Substitutions in a minibinder against a phage terminase small subunit

Target, the terminase small subunit of an unclassified Caudoviricetes phage (possibly one domain of it): MTNGGGRAYRSVPSDVLPRMELLIRQRYEQIDLYEEQALAAARADAAYDAAKETIKMRKRLLDGVKTNAEAETWAKVDPEVVDLDTQRGVTAGLAKATLLRIDNLDTEIRMLHSLLVKERDTDRLSAQHGPA

Starting binder, 90 residues: DEAEEEIKELIKDLKKLIKLAKKILKSVKLNSKDKRAIENIIIGGENYLKDLKDSGDDSDDEEKAEELEKFLKKQAKKLIKVMDSVQKKQ

The site is helical. Along it, the target's small residues A46, A47, A50, A51 and T54 lead into the larger hydrophobic M57, L61 and L62. Around them lie the charged R43, D49, E53, R58, R60 and E80, along with N68 and L84. The binder meets this surface with its first and third helices.

All structures and outcomes here are computed, not measured. Every substitution is in the binder, and each variant is made from and compared with the incumbent, the best design up to that point.

The first variant is I24→E, in the first helix, where the isoleucine grazes the target's A50 and T54. Predicted affinity is far lower, and the variant has no reliable placement on the target. A carboxylate here would probably be shielded from water with no charge to pair with.

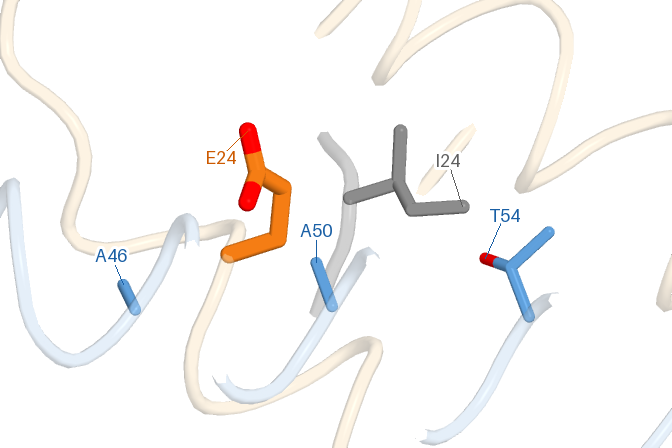
I24→E near the target's A46, A50 and T54, with the old side chain in gray, the new one in orange and target residues in blue. In every panel, a dashed line is a polar contact in that particular model; the description keeps to bonds found in a majority of the models.

M83→L alters a third-helix methionine that rests on the target's A50 and T54. It is predicted to be severely damaging, leaving the binding geometry uncertain. Both residues are hydrophobic, so shape is the likely issue: methionine's slender, flexible chain may lie along this surface in a way that branched leucine cannot.

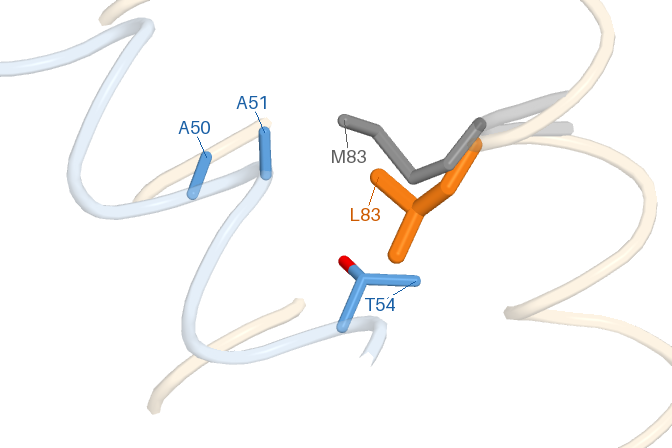
M83→L, overlaid on the earlier design's pose, with the target's A50, A51 and T54.

Next come L79→F, I80→E and K88→E together, all in the third helix. L79 touches the target's T54, I80 lies against its R58, and K88 has no lasting contact. The set is computed to be strongly unfavorable, and no dependable complex emerges. The ring may crowd T54, or E80 in the binder may cost nonpolar contact, but the effects cannot be separated.

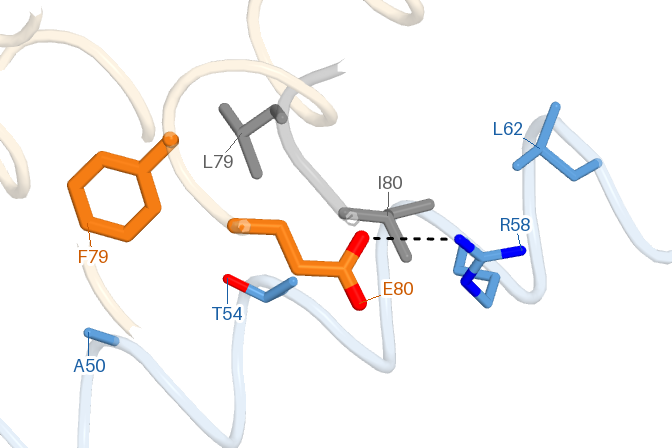
I80→E and L79→F with the target's A50, T54, R58 and L62.

K73→I replaces a third-helix lysine that leans on the target's L62. This variant ranks lower. The isoleucine still touches L62, so the contacts do not explain the drop. A long, polar-tipped chain may suit this edge of the interface better.

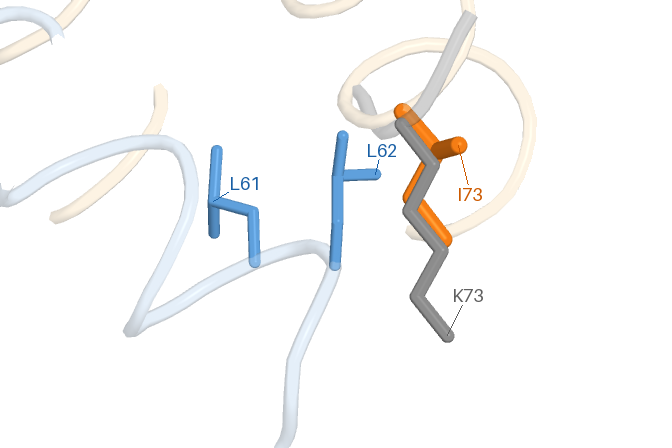
K73→I beside the target's L61 and L62.

In the first helix, L20→I changes a leucine set against the target's E53 and M57. The substitution is expected to reduce affinity sharply, and the binder finds no settled position. Isoleucine has the same volume but branches next to the backbone, which suggests that the fit depends on leucine's shape.

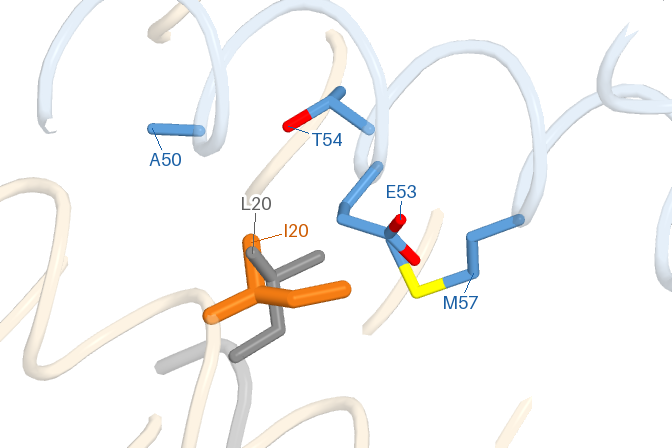
L20→I among the target's A50, E53, T54 and M57.

L20→I is then combined with K23→R and K89→F. Binder K23 lies against the target's D49 and forms a salt bridge with it, while K89 makes no steady contact. The combination ranks far lower, again without a credible docking. L20→I alone does as much, so little is learned about the other two.

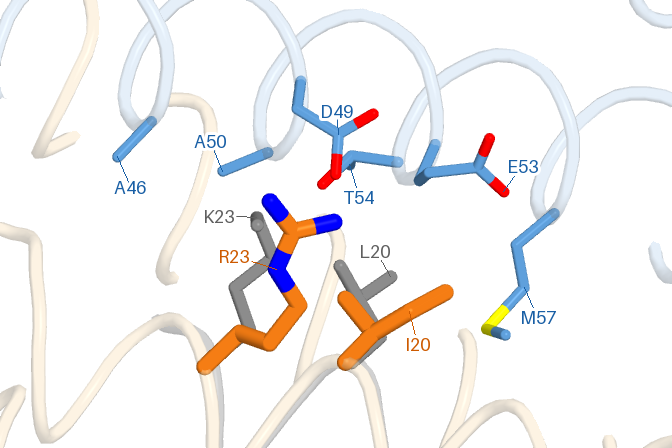
L20→I and K23→R, overlaid on the earlier design's pose, with the target's A46, D49, A50, E53, T54 and M57.

The next variant carries K16→Q, L79→I and Q87→I. Binder K16 sits close to the like charge of the target's R60, L79 touches T54, and Q87 touches the target's E80. Predicted affinity is higher, and this becomes the incumbent with all three substitutions. Q16 brushes N68, I79 and the binder's I80 now reach M57, and I87 keeps the contact with E80. Relief of the repulsion from R60 and added cover for M57 are both plausible causes, though no substitution can be credited alone.

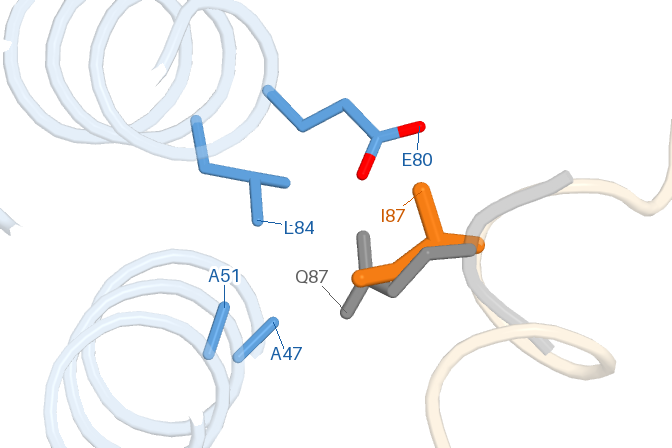
Q87→I with the target's A47, A51, E80 and L84.

I87→L revisits the third-helix residue lying against the target's E80. It is predicted to be tolerated, with no real gain, and I87 stays. The leucine makes only glancing contact with A51, E80 and L84. This end of the helix seems less particular about branching than position 20.

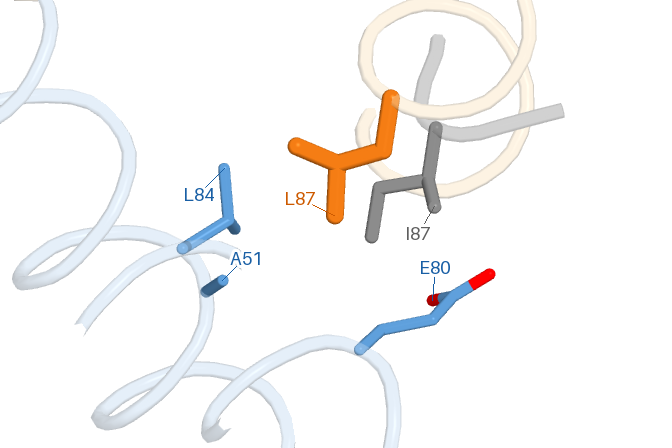
I87→L near the target's A51, E80 and L84.

D13→L replaces a first-helix aspartate that forms a salt bridge with the target's R60 and touches L61. The variant ranks about level with the incumbent and is not kept. L13 lies along R60, and the binder's E9 takes over the salt bridge. In the third helix, I80 gains T54, but A76, I79 and I80 all lose M57. The gains and losses may simply cancel.

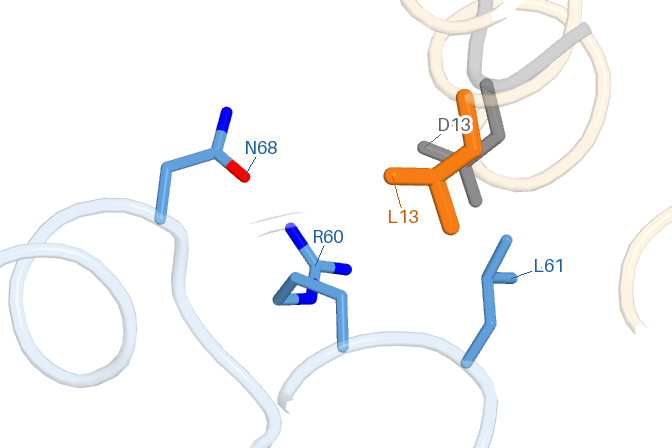
D13→L with the target's R60, L61 and N68.

K73→Q changes the lysine that, in this incumbent, touches the target's L61 and L62. Predicted affinity is essentially unchanged, and K73 remains. The glutamine keeps the L62 contact and hydrogen-bonds to the backbone of L61. Taken with the isoleucine result, this suggests that a flexible polar side chain matters more here than a positive charge.

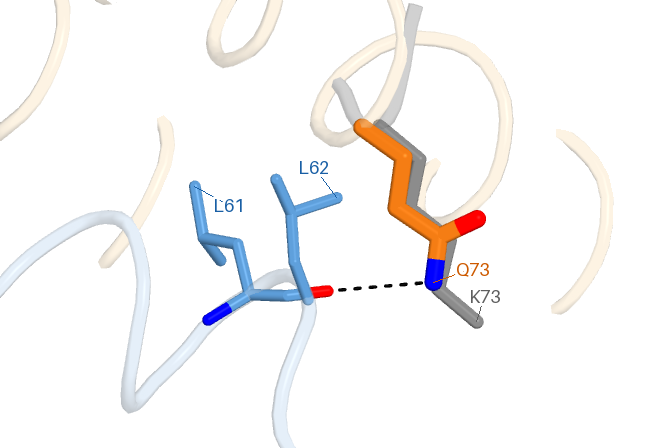
K73→Q next to the target's L61 and L62.

A76→L enlarges a third-helix alanine that touches the target's M57. It is computed to be favorable and passes into the incumbent. L76 reaches M57, R58, L61 and L62, probably filling hydrophobic space that a methyl group leaves open. Elsewhere, binder I79 and I80 give up M57, M83 gains A51, V28 meets A46, and K29 comes near the like-charged R43. Since the substitution is made alone, the predicted gain belongs to it.

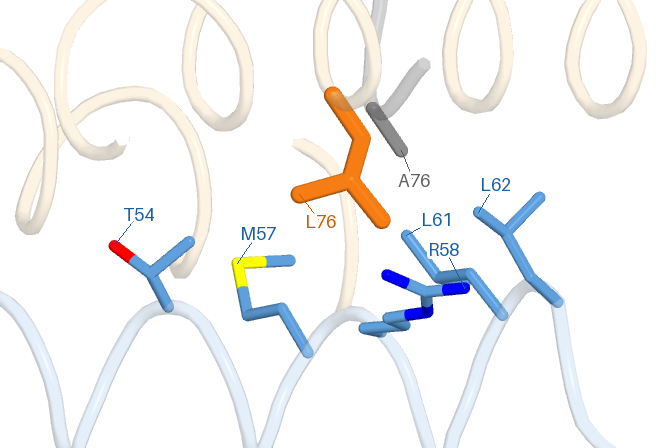
A76→L among the target's T54, M57, R58, L61 and L62.

L17→Y, K29→Y and M83→I are tried together. First-helix L17 touches the target's M57, loop residue K29 is near R43, and M83 covers A50, A51 and T54. The trio is expected to reduce affinity greatly, and its placement is unreliable. Another branched residue at 83 is a reasonable suspect given M83→L, but either tyrosine could contribute.

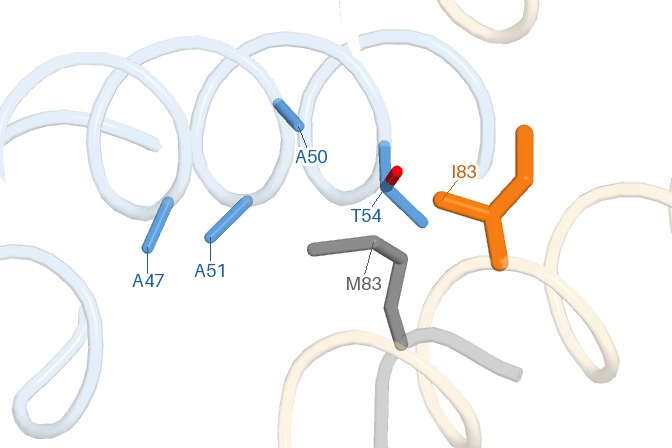
M83→I, overlaid on the earlier design's pose, with the target's A47, A50, A51 and T54.

D13→V returns to the aspartate that pairs with the target's R60 and touches L61. This one ranks far lower. V13 only skims M57, and although binder L20 and I24 gain contact with A50, the salt bridge is gone. Valine probably lacks both aspartate's charge and leucine's reach, so it has no good way to engage R60.

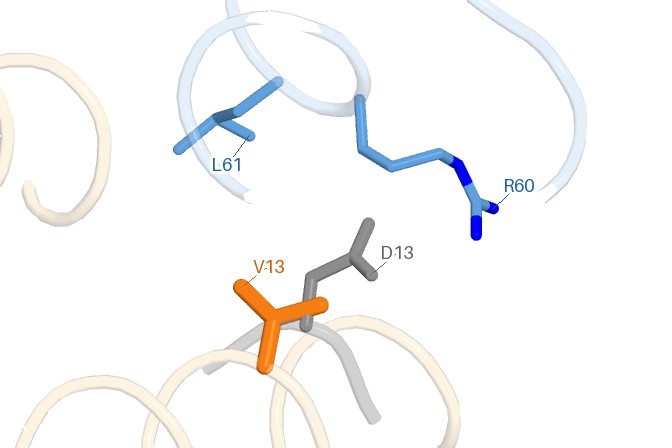
D13→V beside the target's R60 and L61.

Three first-helix substitutions follow: D13→L, L17→M and K23→F. D13 and K23 form salt bridges with the target's R60 and D49, and L17 rests on M57. The set is predicted to be advantageous, and all three enter the incumbent. L13 contacts M57, R60 and L61, M17 only brushes M57, and F23 spreads over A46, D49 and A50. Binder E9 picks up the R60 salt bridge, Q16 hydrogen-bonds to N68, and I79 meets T54, while L20 loses M57 and I80 loses R58. The ring lying over the small alanines is an appealing explanation, since D13→L alone was neutral in an earlier incumbent, but F23 is never tested by itself.

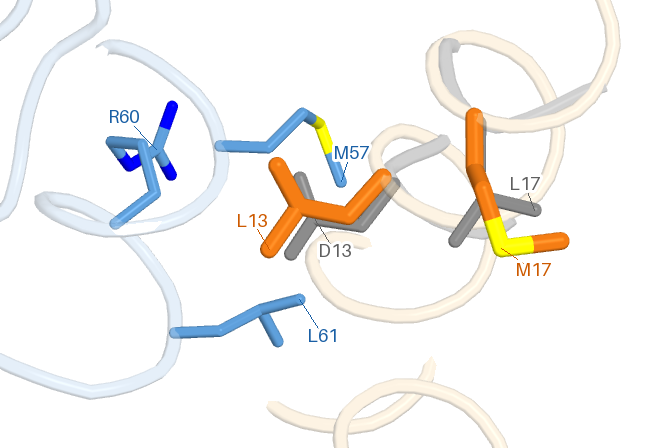
D13→L and L17→M with the target's M57, R60 and L61.

E9→G, L20→N and M83→H make up the next variant. Binder E9 pairs with the target's R60, L20 lies on E53 and T54, and M83 on A50, A51 and T54. Predicted affinity is much lower, with no trustworthy arrangement of the complex. Glycine removes a salt bridge and may loosen the helix, while the other two put polar groups at positions already shown to be sensitive. Any of these could be responsible.

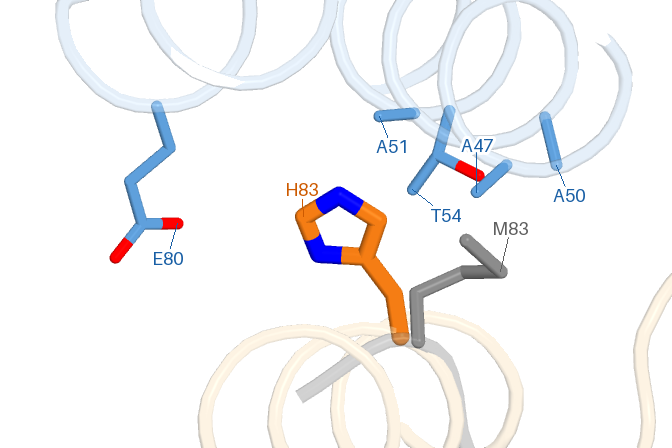
M83→H with the target's A47, A50, A51, T54 and E80.

K73→Q is applied to the present incumbent, where the lysine touches the target's L62. The change is computed to be neutral and is not carried forward. Q73 again touches L62 and hydrogen-bonds to the L61 backbone, and binder I80 regains R58. The hydrogen bond may only replace one that the backbone would otherwise make with water.

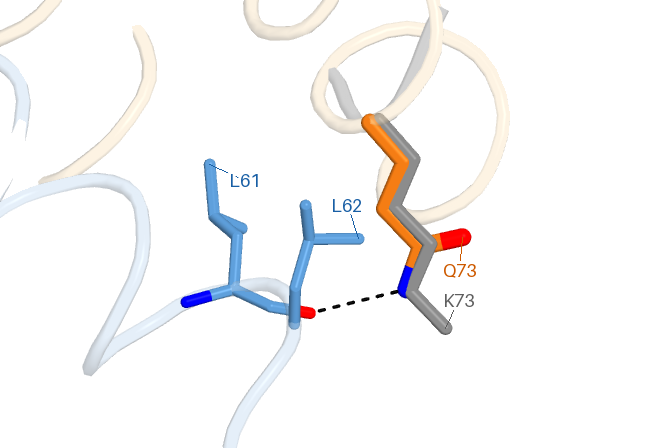
K73→Q alongside the target's L61 and L62.

V28→L lengthens a loop residue that touches the target's A46. The variant ranks about the same, so V28 stays. L28 extends to A47 and binder L20 gains A50, but these added contacts bring no clear predicted benefit, perhaps because the loop sits at the exposed rim.

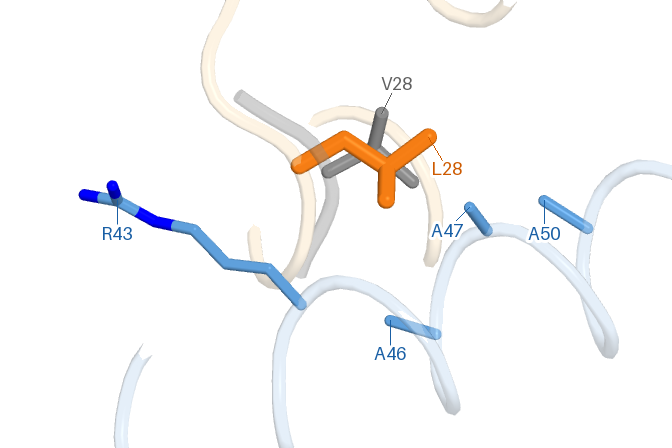
V28→L near the target's R43, A46, A47 and A50.

The best design overall is the incumbent carrying D13→L, K16→Q, L17→M, K23→F, A76→L, L79→I and Q87→I. It ranks far higher than the starting binder, and its interface is predicted with confidence.

Final binder: DEAEEEIKELIKLLKQMIKLAKFILKSVKLNSKDKRAIENIIIGGENYLKDLKDSGDDSDDEEKAEELEKFLKKQLKKIIKVMDSVIKKQ

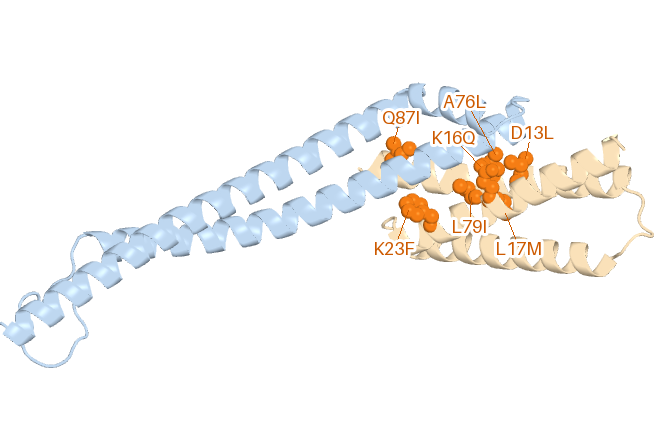
The final complex, with the target in pale blue, the binder in pale orange and side chains that differ from the start as orange spheres.

The predictions favor a hydrophobic face shaped closely to two stretches of this target. Over the target's M57, L61 and L62, they favor leucine at binder position 76, the one gain traced to a single substitution, with L13 and L72 alongside. Over the smaller residues from A46 to T54, they favor keeping leucine at 20, a nonpolar residue such as isoleucine at 24, and methionine at 83. F23 and I79 add to this face, though each arrives as part of a group.

Around the edge, the predictions favor an acidic partner for the target's R60, supplied by D13 or by E9 when 13 is leucine. The best design also has an uncharged Q16 hydrogen-bonded to N68. Lysine or glutamine suits position 73, isoleucine or leucine 87, and valine or leucine 28. The changes to avoid are a charge at 24, valine at 13, isoleucine at 73, and seemingly conservative swaps at 20 and 83, where another hydrophobic residue of similar size is predicted to cost much of the affinity.